Designing a Minibinder Against Ribosome-Binding Factor A

A site that mixes oily and charged side chains poses a chemical problem: a binder must cover the nonpolar surface without stranding charges away from water. Ribosome-binding factor A from Pseudomonadota presented such a site, with leucine-bearing helices beside strands carrying acidic, basic and aromatic residues.

Target sequence: MPREFSRALRVGEQIHRELAVLIRTELKDPGVGMITLGDVEVSRDLAYARVYFTVLGDDAARTASESALRRASGFLRRELGRRMRLRIVPELRFVYDDSQAHGDRLDALIAKALRQDRERHSED

Starting 88-residue helical minibinder: DELWDELLELLVEFARRLRRFIRRNPRIARRLDQVPEEEFLERLIEEIGDPEMLRILEQMYEVFREMGLHRSAFASFIFRLFKAIMAQ

Co-folded model of the target and the binder:
Amino acid sequence: MPREFSRALRVGEQIHRELAVLIRTELKDPGVGMITLGDVEVSRDLAYARVYFTVLGDDAARTASESALRRASGFLRRELGRRMRLRIVPELRFVYDDSQAHGDRLDALIAKALRQDRERHSED
Amino acid sequence: DELWDELLELLVEFARRLRRFIRRNPRIARRLDQVPEEEFLERLIEEIGDPEMLRILEQMYEVFREMGLHRSAFASFIFRLFKAIMAQ
């Protein structure tokens, strides 16, 4: 498990680098828009990869970019296979990045966990 | 709600083990404290070695993904936990 977790992280970083190039140089779909690729998360079995992205513009730009990326996913997957020389190429699933909404809650969770850990071990 | 509770339970256990690891390995902890945020999670995984800590870390990541949160958010989360423990 830990080695698979570490390998998935490394593969995700490689895919991120290659996808950024491919999208910039190979996609001609006008619906793509001004996207920025975020994290790439590869499943432990390397079956699929979630590719987070943002796009400059409003909700219509977001929808257009999602559609364009979905249409291109098969092409991008095949090109990744060629560039990275992978035997198993993850299926690409593009996901809009909404992570800012959770930042404060995550920080609060850290504080809560550290308080609970101290409470459980105050008797030690 | 259930995912956040599950994450909290795993986080309490991970924090306990991480604090122990830091206490027992002060030289490694100081080295980790100098690692940039974007490299921290990978470096921490390399240094831990304890299969139980790594299993808990993986379980937290799986919960993170179910909550719709991505790897950079998880990496930052673990980085901030480490910094909070080091500040104690």

All structures and outcomes here came from computational prediction, and none was measured. Each mutant was built on, and compared with, the best design so far, called the working design. Substituted residues always belong to the binder.

1. Leu11 to Tyr, Ala73 to Lys and Arg80 to Gln came first. Leu11 had rested against target Leu109, Ile110 and Ala113, Ala73 had grazed target Asp39, and Arg80 had paired with target Asp107. The mutant ranked far worse and could not be placed reliably. Crowding by tyrosine or loss of the salt bridge may have contributed.

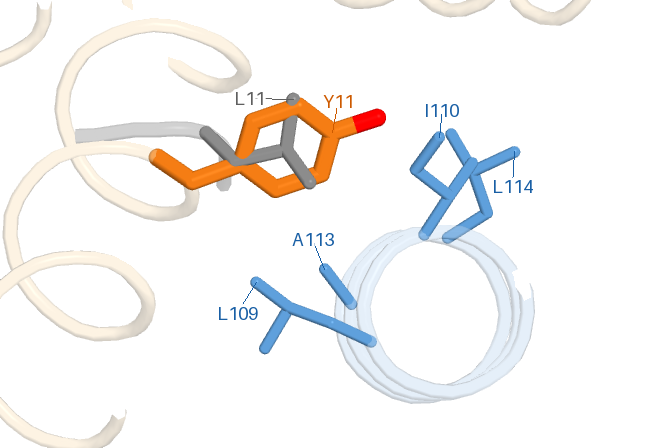
Leu11 to Tyr beside target Leu109, Ile110 and Ala113, with the old side chain gray, the new one orange and target residues blue. Throughout, dashed lines are the polar contacts of just the one model drawn; a bond that most other predictions lack is treated as absent in the text.

2. Glu42 to Ala, Ile45 to Leu and Glu62 to Ser altered residues that had, respectively, neighbored target Glu13, touched target Phe5 and paired with target Arg44. The ranking held steady. Leu45 still met Phe5, while the others made no lasting contact. Relieving a repulsion may have offset losing a salt bridge.

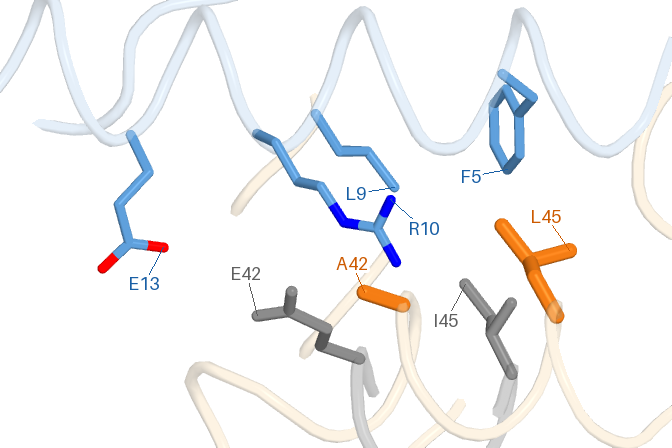
Ile45 to Leu and Glu42 to Ala near target Phe5, Leu9, Arg10 and Glu13.

3. Arg19 to His accompanied Tyr61 to Leu. Arg19 had paired with target Asp117 near the like-charged Arg118, and Tyr61 had touched target Phe5. The pair was predicted to be tolerated. His19 only brushed Asp117 and Leu61 lost contact, suggesting that neither original interaction was essential.

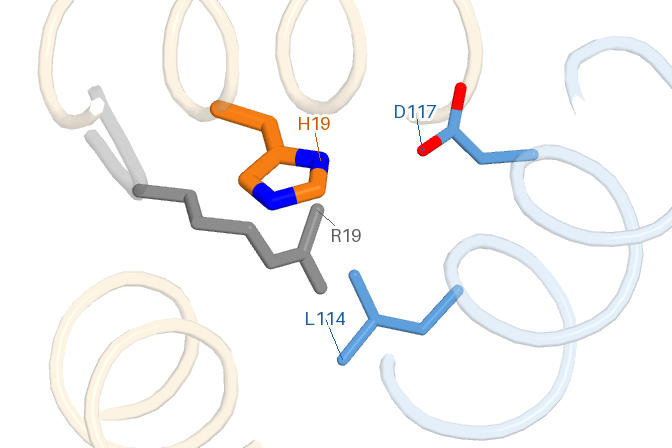
Arg19 to His near target Leu114 and Asp117.

4. Val12 to Tyr, Tyr61 to Glu and Phe77 to Ile were combined. Val12 had lain against target Ala113, Gln116, Asp117 and Arg120, Tyr61 against target Phe5, and Phe77 against target Leu106 and Ile110. The result was computed to be strongly unfavorable. With no dependable pose, the cause remained unclear.

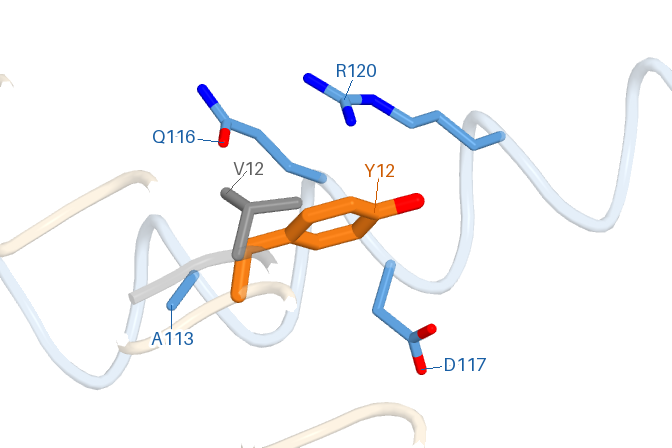
Val12 to Tyr facing target Ala113, Gln116, Asp117 and Arg120.

5. Val12 to Ile and Tyr61 to Arg revisited two of those positions, alongside Gln88 to Lys, where glutamine had skimmed target Leu114 and Arg118. The modelled interaction was essentially unchanged. Ile12 kept valine's partners, Arg61 reached target Phe5 but approached Arg44, and Lys88 made no lasting contact. Position 12 apparently had room for an extra carbon.

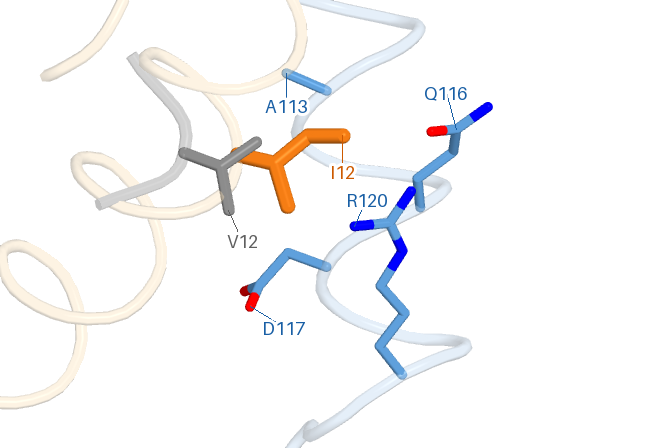
Val12 to Ile facing target Ala113, Gln116, Asp117 and Arg120.

6. Trp4 to Gln, Leu69 to Asn and Gln88 to Trp followed. Trp4 had covered target His102, Arg105, Leu106 and Leu109, Leu69 had shared His102 and Leu106, and Gln88 had been peripheral. The mutant was predicted to be severely damaging, and its placement was uncertain. Making both neighbors of target Leu106 polar may have left that patch poorly covered.

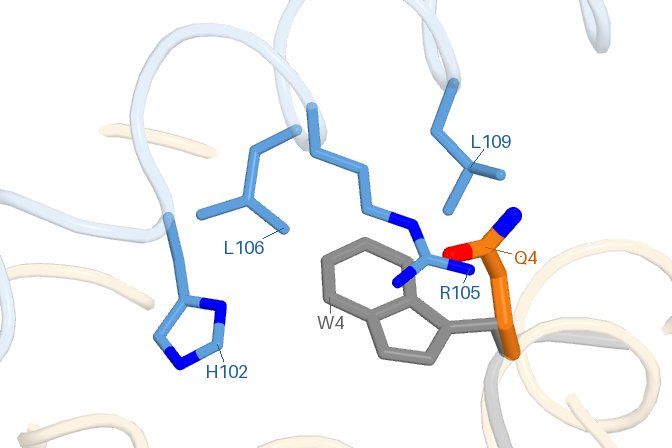
Trp4 to Gln, overlaid on the earlier design's pose, near target His102, Arg105, Leu106 and Leu109.

7. Leu7 to Val and Leu11 to Val shortened two residues touching target Leu109, the second also reaching Ile110 and Ala113. The mutant ranked about the same. Val7 kept Leu109, Val11 kept only Ala113, and binder Phe77 now met Leu109, perhaps compensating.

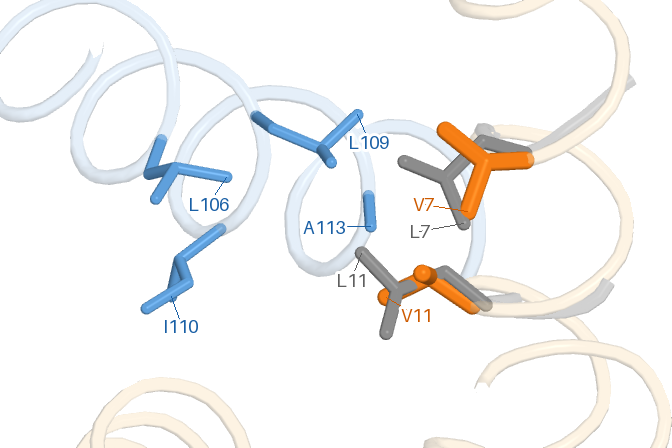
Leu11 to Val and Leu7 to Val against target Leu106, Leu109, Ile110 and Ala113.

8. Gly68 to Asn and His70 to Pro changed the loop before the binder's fifth helix. Gly68 had grazed target Tyr52, while His70 had touched it and hydrogen-bonded to target Asp39, Asp97 and Ser99. The modelled interaction got stronger, and this became the working design. Asn68 met target Val95, Pro70 nestled against target Asp39, Tyr52 and Asp97, and binder Leu69 gained target Asp98. A stiffer, better-fitting loop plausibly outweighed the lost hydrogen bonds.

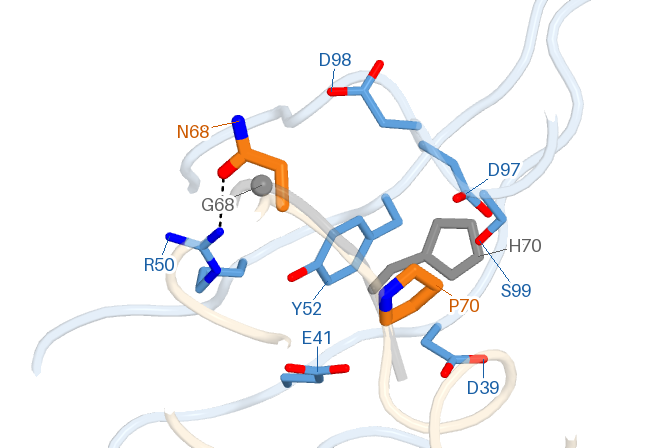
His70 to Pro and Gly68 to Asn near target Asp39, Tyr52, Asp97, Asp98 and Ser99.

9. Trp4 to Leu and Leu11 to Arg replaced residues flanking target Leu109, while Arg65 to Thr replaced one sharing a backbone hydrogen bond with target Arg50. The mutant ranked far worse, with no trustworthy pose. A charge in Leu11's nonpolar surroundings was a plausible, unproven cause.

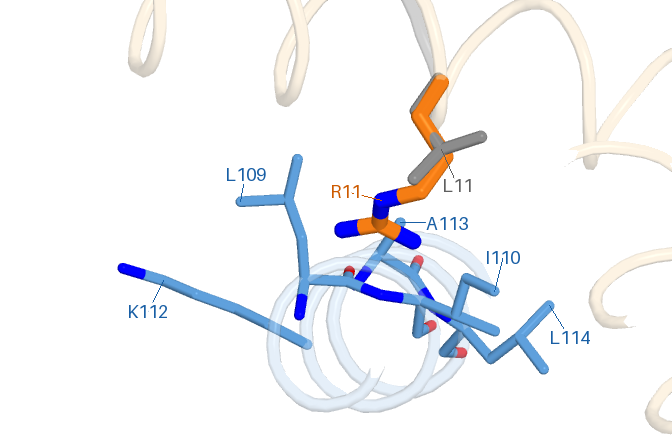
Leu11 to Arg, overlaid on the earlier design's pose, near target Leu109, Ile110 and Ala113.

10. Trp4 to Glu removed the ring lying across target His102, Arg105, Leu106 and Leu109, and Ala84 to Arg lengthened a residue just reaching target Ile110 and Leu114. Predicted binding hardly moved. Glu4 paired with Arg105 and kept Leu109, Arg84 lay against both of alanine's neighbors, and binder Met67 met His102. These contacts may have made up for the ring.

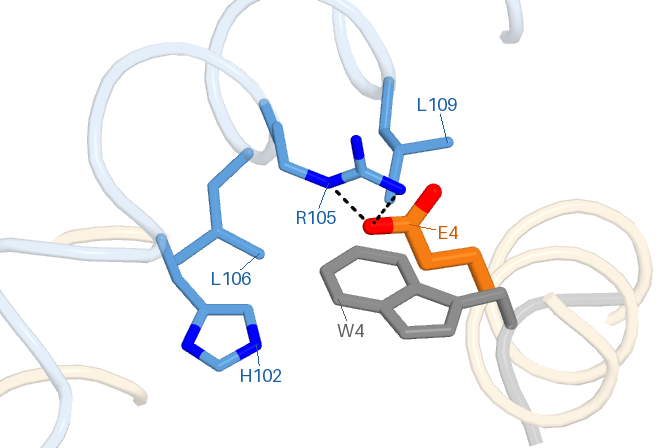
Trp4 to Glu near target His102, Arg105, Leu106 and Leu109.

11. Trp4 to Glu returned with Leu81 to Phe, where leucine had touched target Leu114. The combination was computed to be neutral. Glu4 again paired with target Arg105, and Phe81 added target Ile110, but binder Leu11 lost target Leu109. Packing seemed to be redistributed without net benefit.

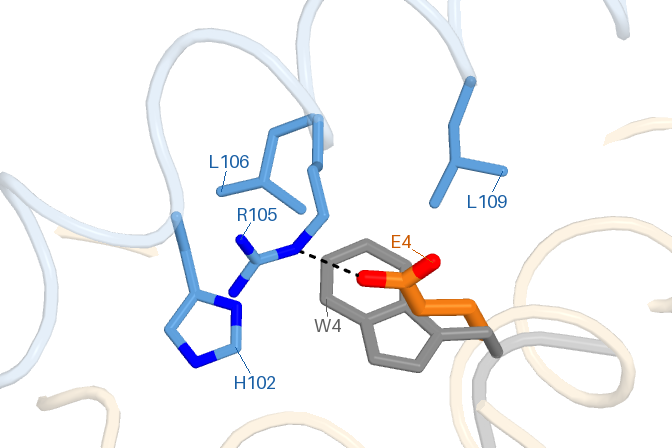
Trp4 to Glu in this mutant, beside target His102, Arg105, Leu106 and Leu109.

12. Asp1 to Phe joined Pro70 to Leu. Asp1 had brushed target Arg105, and Pro70 had sat against target Asp39, Tyr52 and Asp97. The modelled interaction got much weaker. Phe1 found no stable partner. Leu70 kept proline's neighbors, but hydrogen bonds from binder Arg71 to target Glu41 and binder Ser72 to target Asp39 were lost, suggesting a shifted loop.

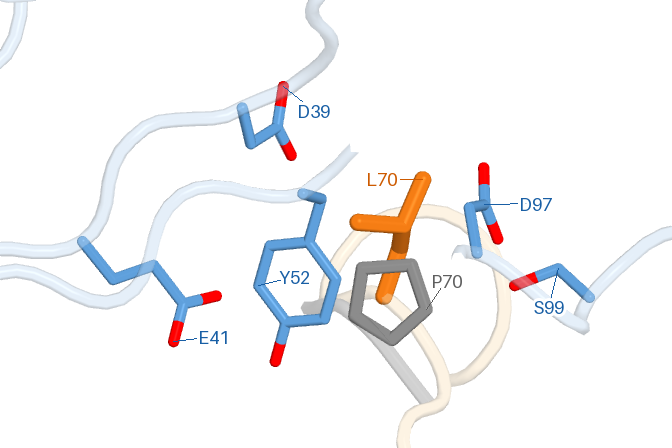
Pro70 to Leu near target Asp39, Glu41, Tyr52 and Asp97.

13. Pro70 to Ser changed the same loop position, together with Val12 to Thr, where valine now touched target Ala113 and Gln116. The pair was predicted to weaken binding. Thr12 hydrogen-bonded to Gln116 but left Ala113, and Ser70 lost target Asp97. Serine may have held the loop less firmly than proline.

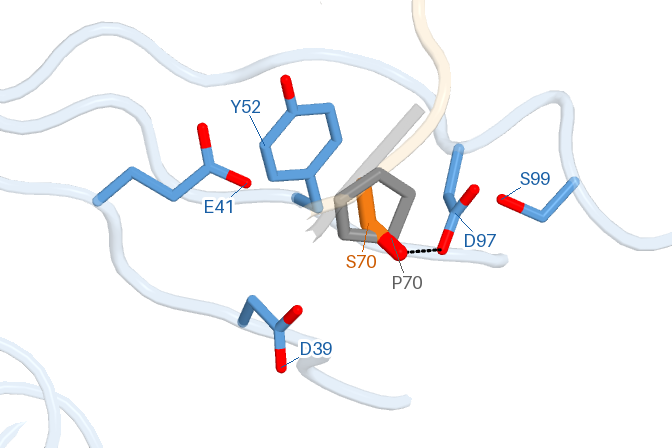
Pro70 to Ser near target Asp39, Tyr52 and Asp97.

14. Asp1 to Glu, Arg65 to Trp and Phe77 to Met altered residues beside target Arg105, Arg50, and the Leu106 and Ile110 pair, respectively. The ranking stayed level. Glu1 paired with Arg105, Trp65 spread over target Glu41, Ser43, Tyr48 and Arg50, and Met77 kept only Ile110. The gains may have been offset by thinner cover on Leu106.

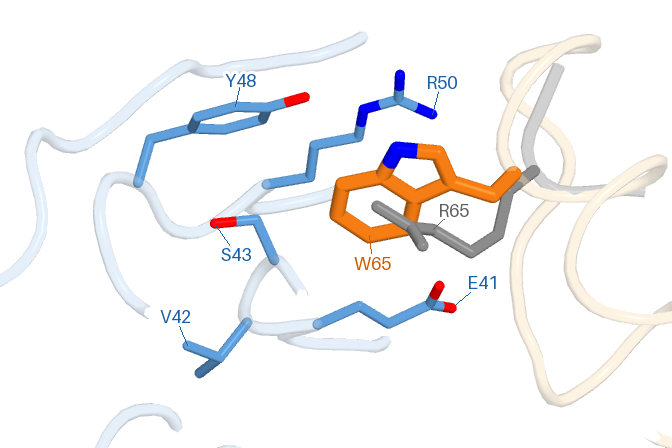
Arg65 to Trp against target Glu41, Ser43, Tyr48 and Arg50.

15. Leu11 to Ala and Pro70 to Val affected the contacts with target Leu109, Ile110 and Ala113 and with target Asp39, Tyr52 and Asp97, respectively. The result was computed to be unfavorable. Ala11 scarcely reached the target helix and Val70 lost Asp39, so either could have been responsible.

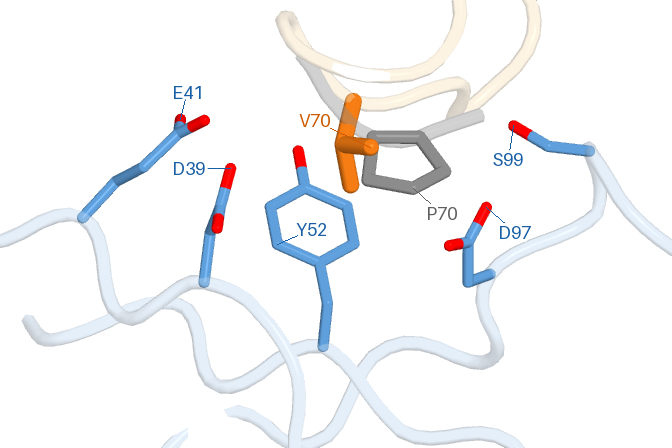
Pro70 to Val near target Asp39, Tyr52 and Asp97.

16. Trp4 to Glu and Val12 to Thr, at opposite ends of the contact running from target His102 to Gln116, came with Leu54 to His, where leucine no longer held any contact. The set was predicted to be tolerated. Glu4 paired with target Arg105, Thr12 bonded to Gln116, and His54 stayed unengaged. This pointed to Ser70 as the likelier liability in mutant 13.

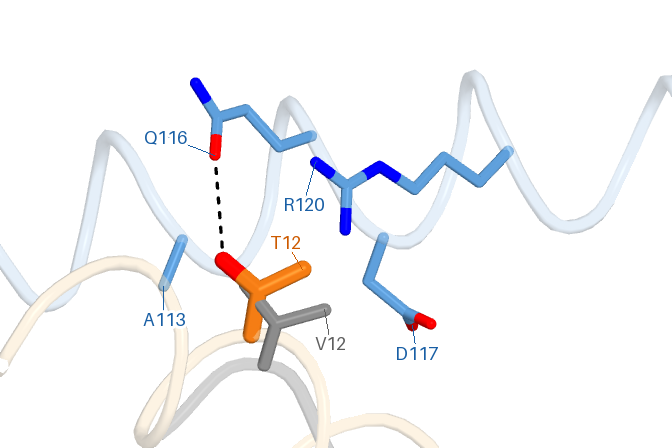
Val12 to Thr facing target Ala113, Gln116, Asp117 and Arg120.

17. Leu69 to Asn, Pro70 to Leu and Phe77 to Tyr were tried together. Leu69 had touched target Asp98, Ser99 and His102, Pro70 the patch around target Tyr52, and Phe77 target Leu106 and Ile110. The mutant ranked far worse and lacked a reliable pose. Both loop substitutions had appeared in earlier steep declines, so tyrosine's effect could not be judged.

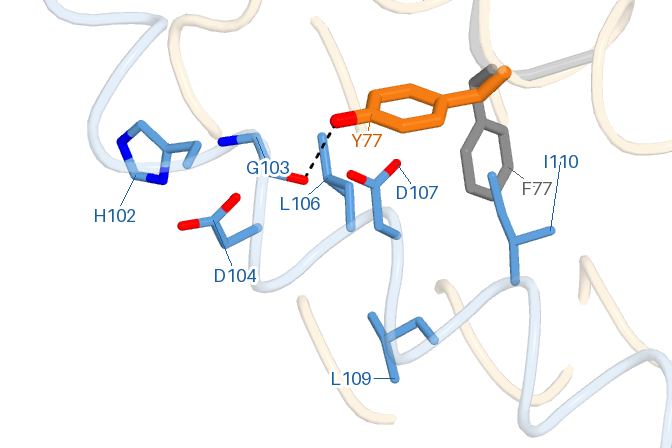
Phe77 to Tyr near target Leu106, Asp107, Leu109 and Ile110.

18. Glu42 to Ala, at a position then without lasting contact, accompanied Asn68 to Gly, where asparagine had met target Val95. The modelled interaction got weaker. Ala42 stayed unengaged, and Gly68 merely skimmed target Tyr52 and Val95 through Asp98. Since Ala42 had been tolerated in mutant 2, losing asparagine's contact or conformational restraint was the likelier cause.

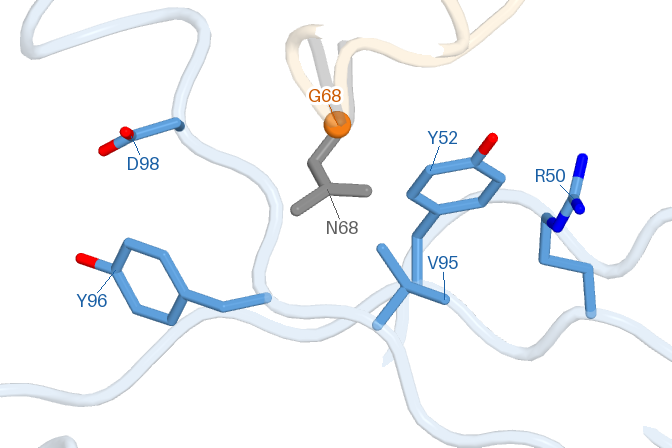
Asn68 to Gly near target Tyr52, Val95 and Asp98.

19. Phe21 to Met and Leu54 to Tyr changed residues without lasting target contact, while Arg71 to Pro replaced one sharing a backbone hydrogen bond with target Glu41. The mutant was predicted to strengthen binding and became the working design. Met21 remained unengaged, Tyr54 reached target Met1 and Pro2, and Pro71 settled among target Phe5, Leu9, Asp39, Glu41 and Tyr52. Binder Glu42 also gained target Ser6 and a salt bridge to Arg10. Proline may have steadied the start of its helix while tyrosine extended the interface, but their contributions were not separated.

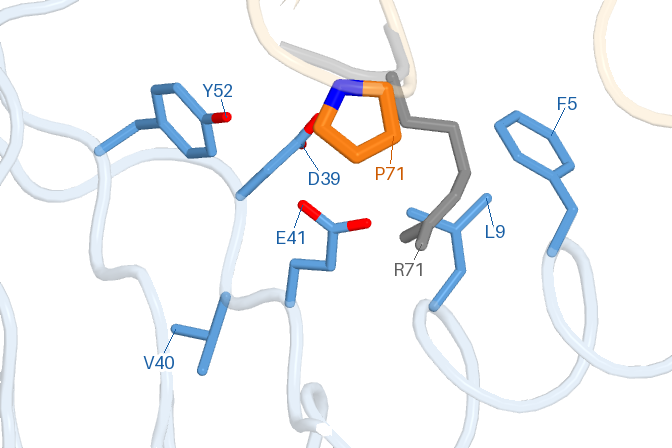
Arg71 to Pro among target Phe5, Leu9, Asp39, Glu41 and Tyr52.

Mutant 19 was the best design overall. It carried Met21, Tyr54, Asn68, Pro70 and Pro71, had a confidently predicted interface, and ranked far better than the start.

Final sequence: DELWDELLELLVEFARRLRRMIRRNPRIARRLDQVPEEEFLERLIEEIGDPEMYRILEQMYEVFREMNLPPSAFASFIFRLFKAIMAQ

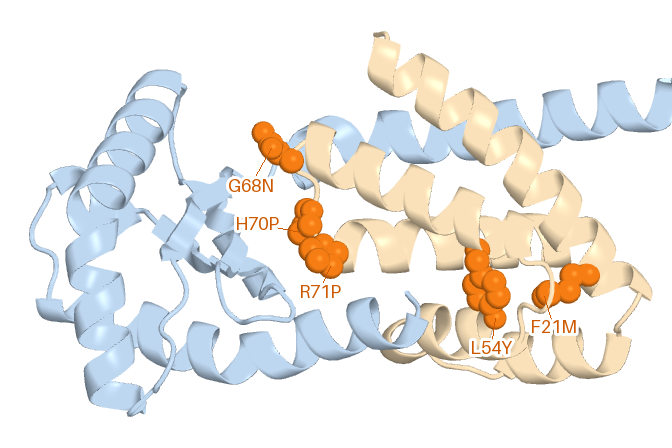
The final complex, with the target pale blue, the binder pale orange and side chains differing from the start as orange spheres.

The predictions favored nonpolar cover for target Leu106, Leu109, Ile110, Ala113 and Leu114, supplied by binder residues including Leu8, Leu11, Phe77 and Leu81. Position 11 suited leucine or valine, position 12 valine, isoleucine or threonine, and position 4 tryptophan or a glutamate paired with target Arg105. Against the target strands, they favored a compact, probably rigid segment of Asn68, Leu69, Pro70 and Pro71, with Tyr54 reaching the target's N-terminus. Added salt bridges did not reliably improve the ranking. The changes to avoid, though all were tested in combinations, were replacing Pro70, returning position 68 to glycine, putting asparagine at 69, and placing tyrosine, arginine or alanine at 11.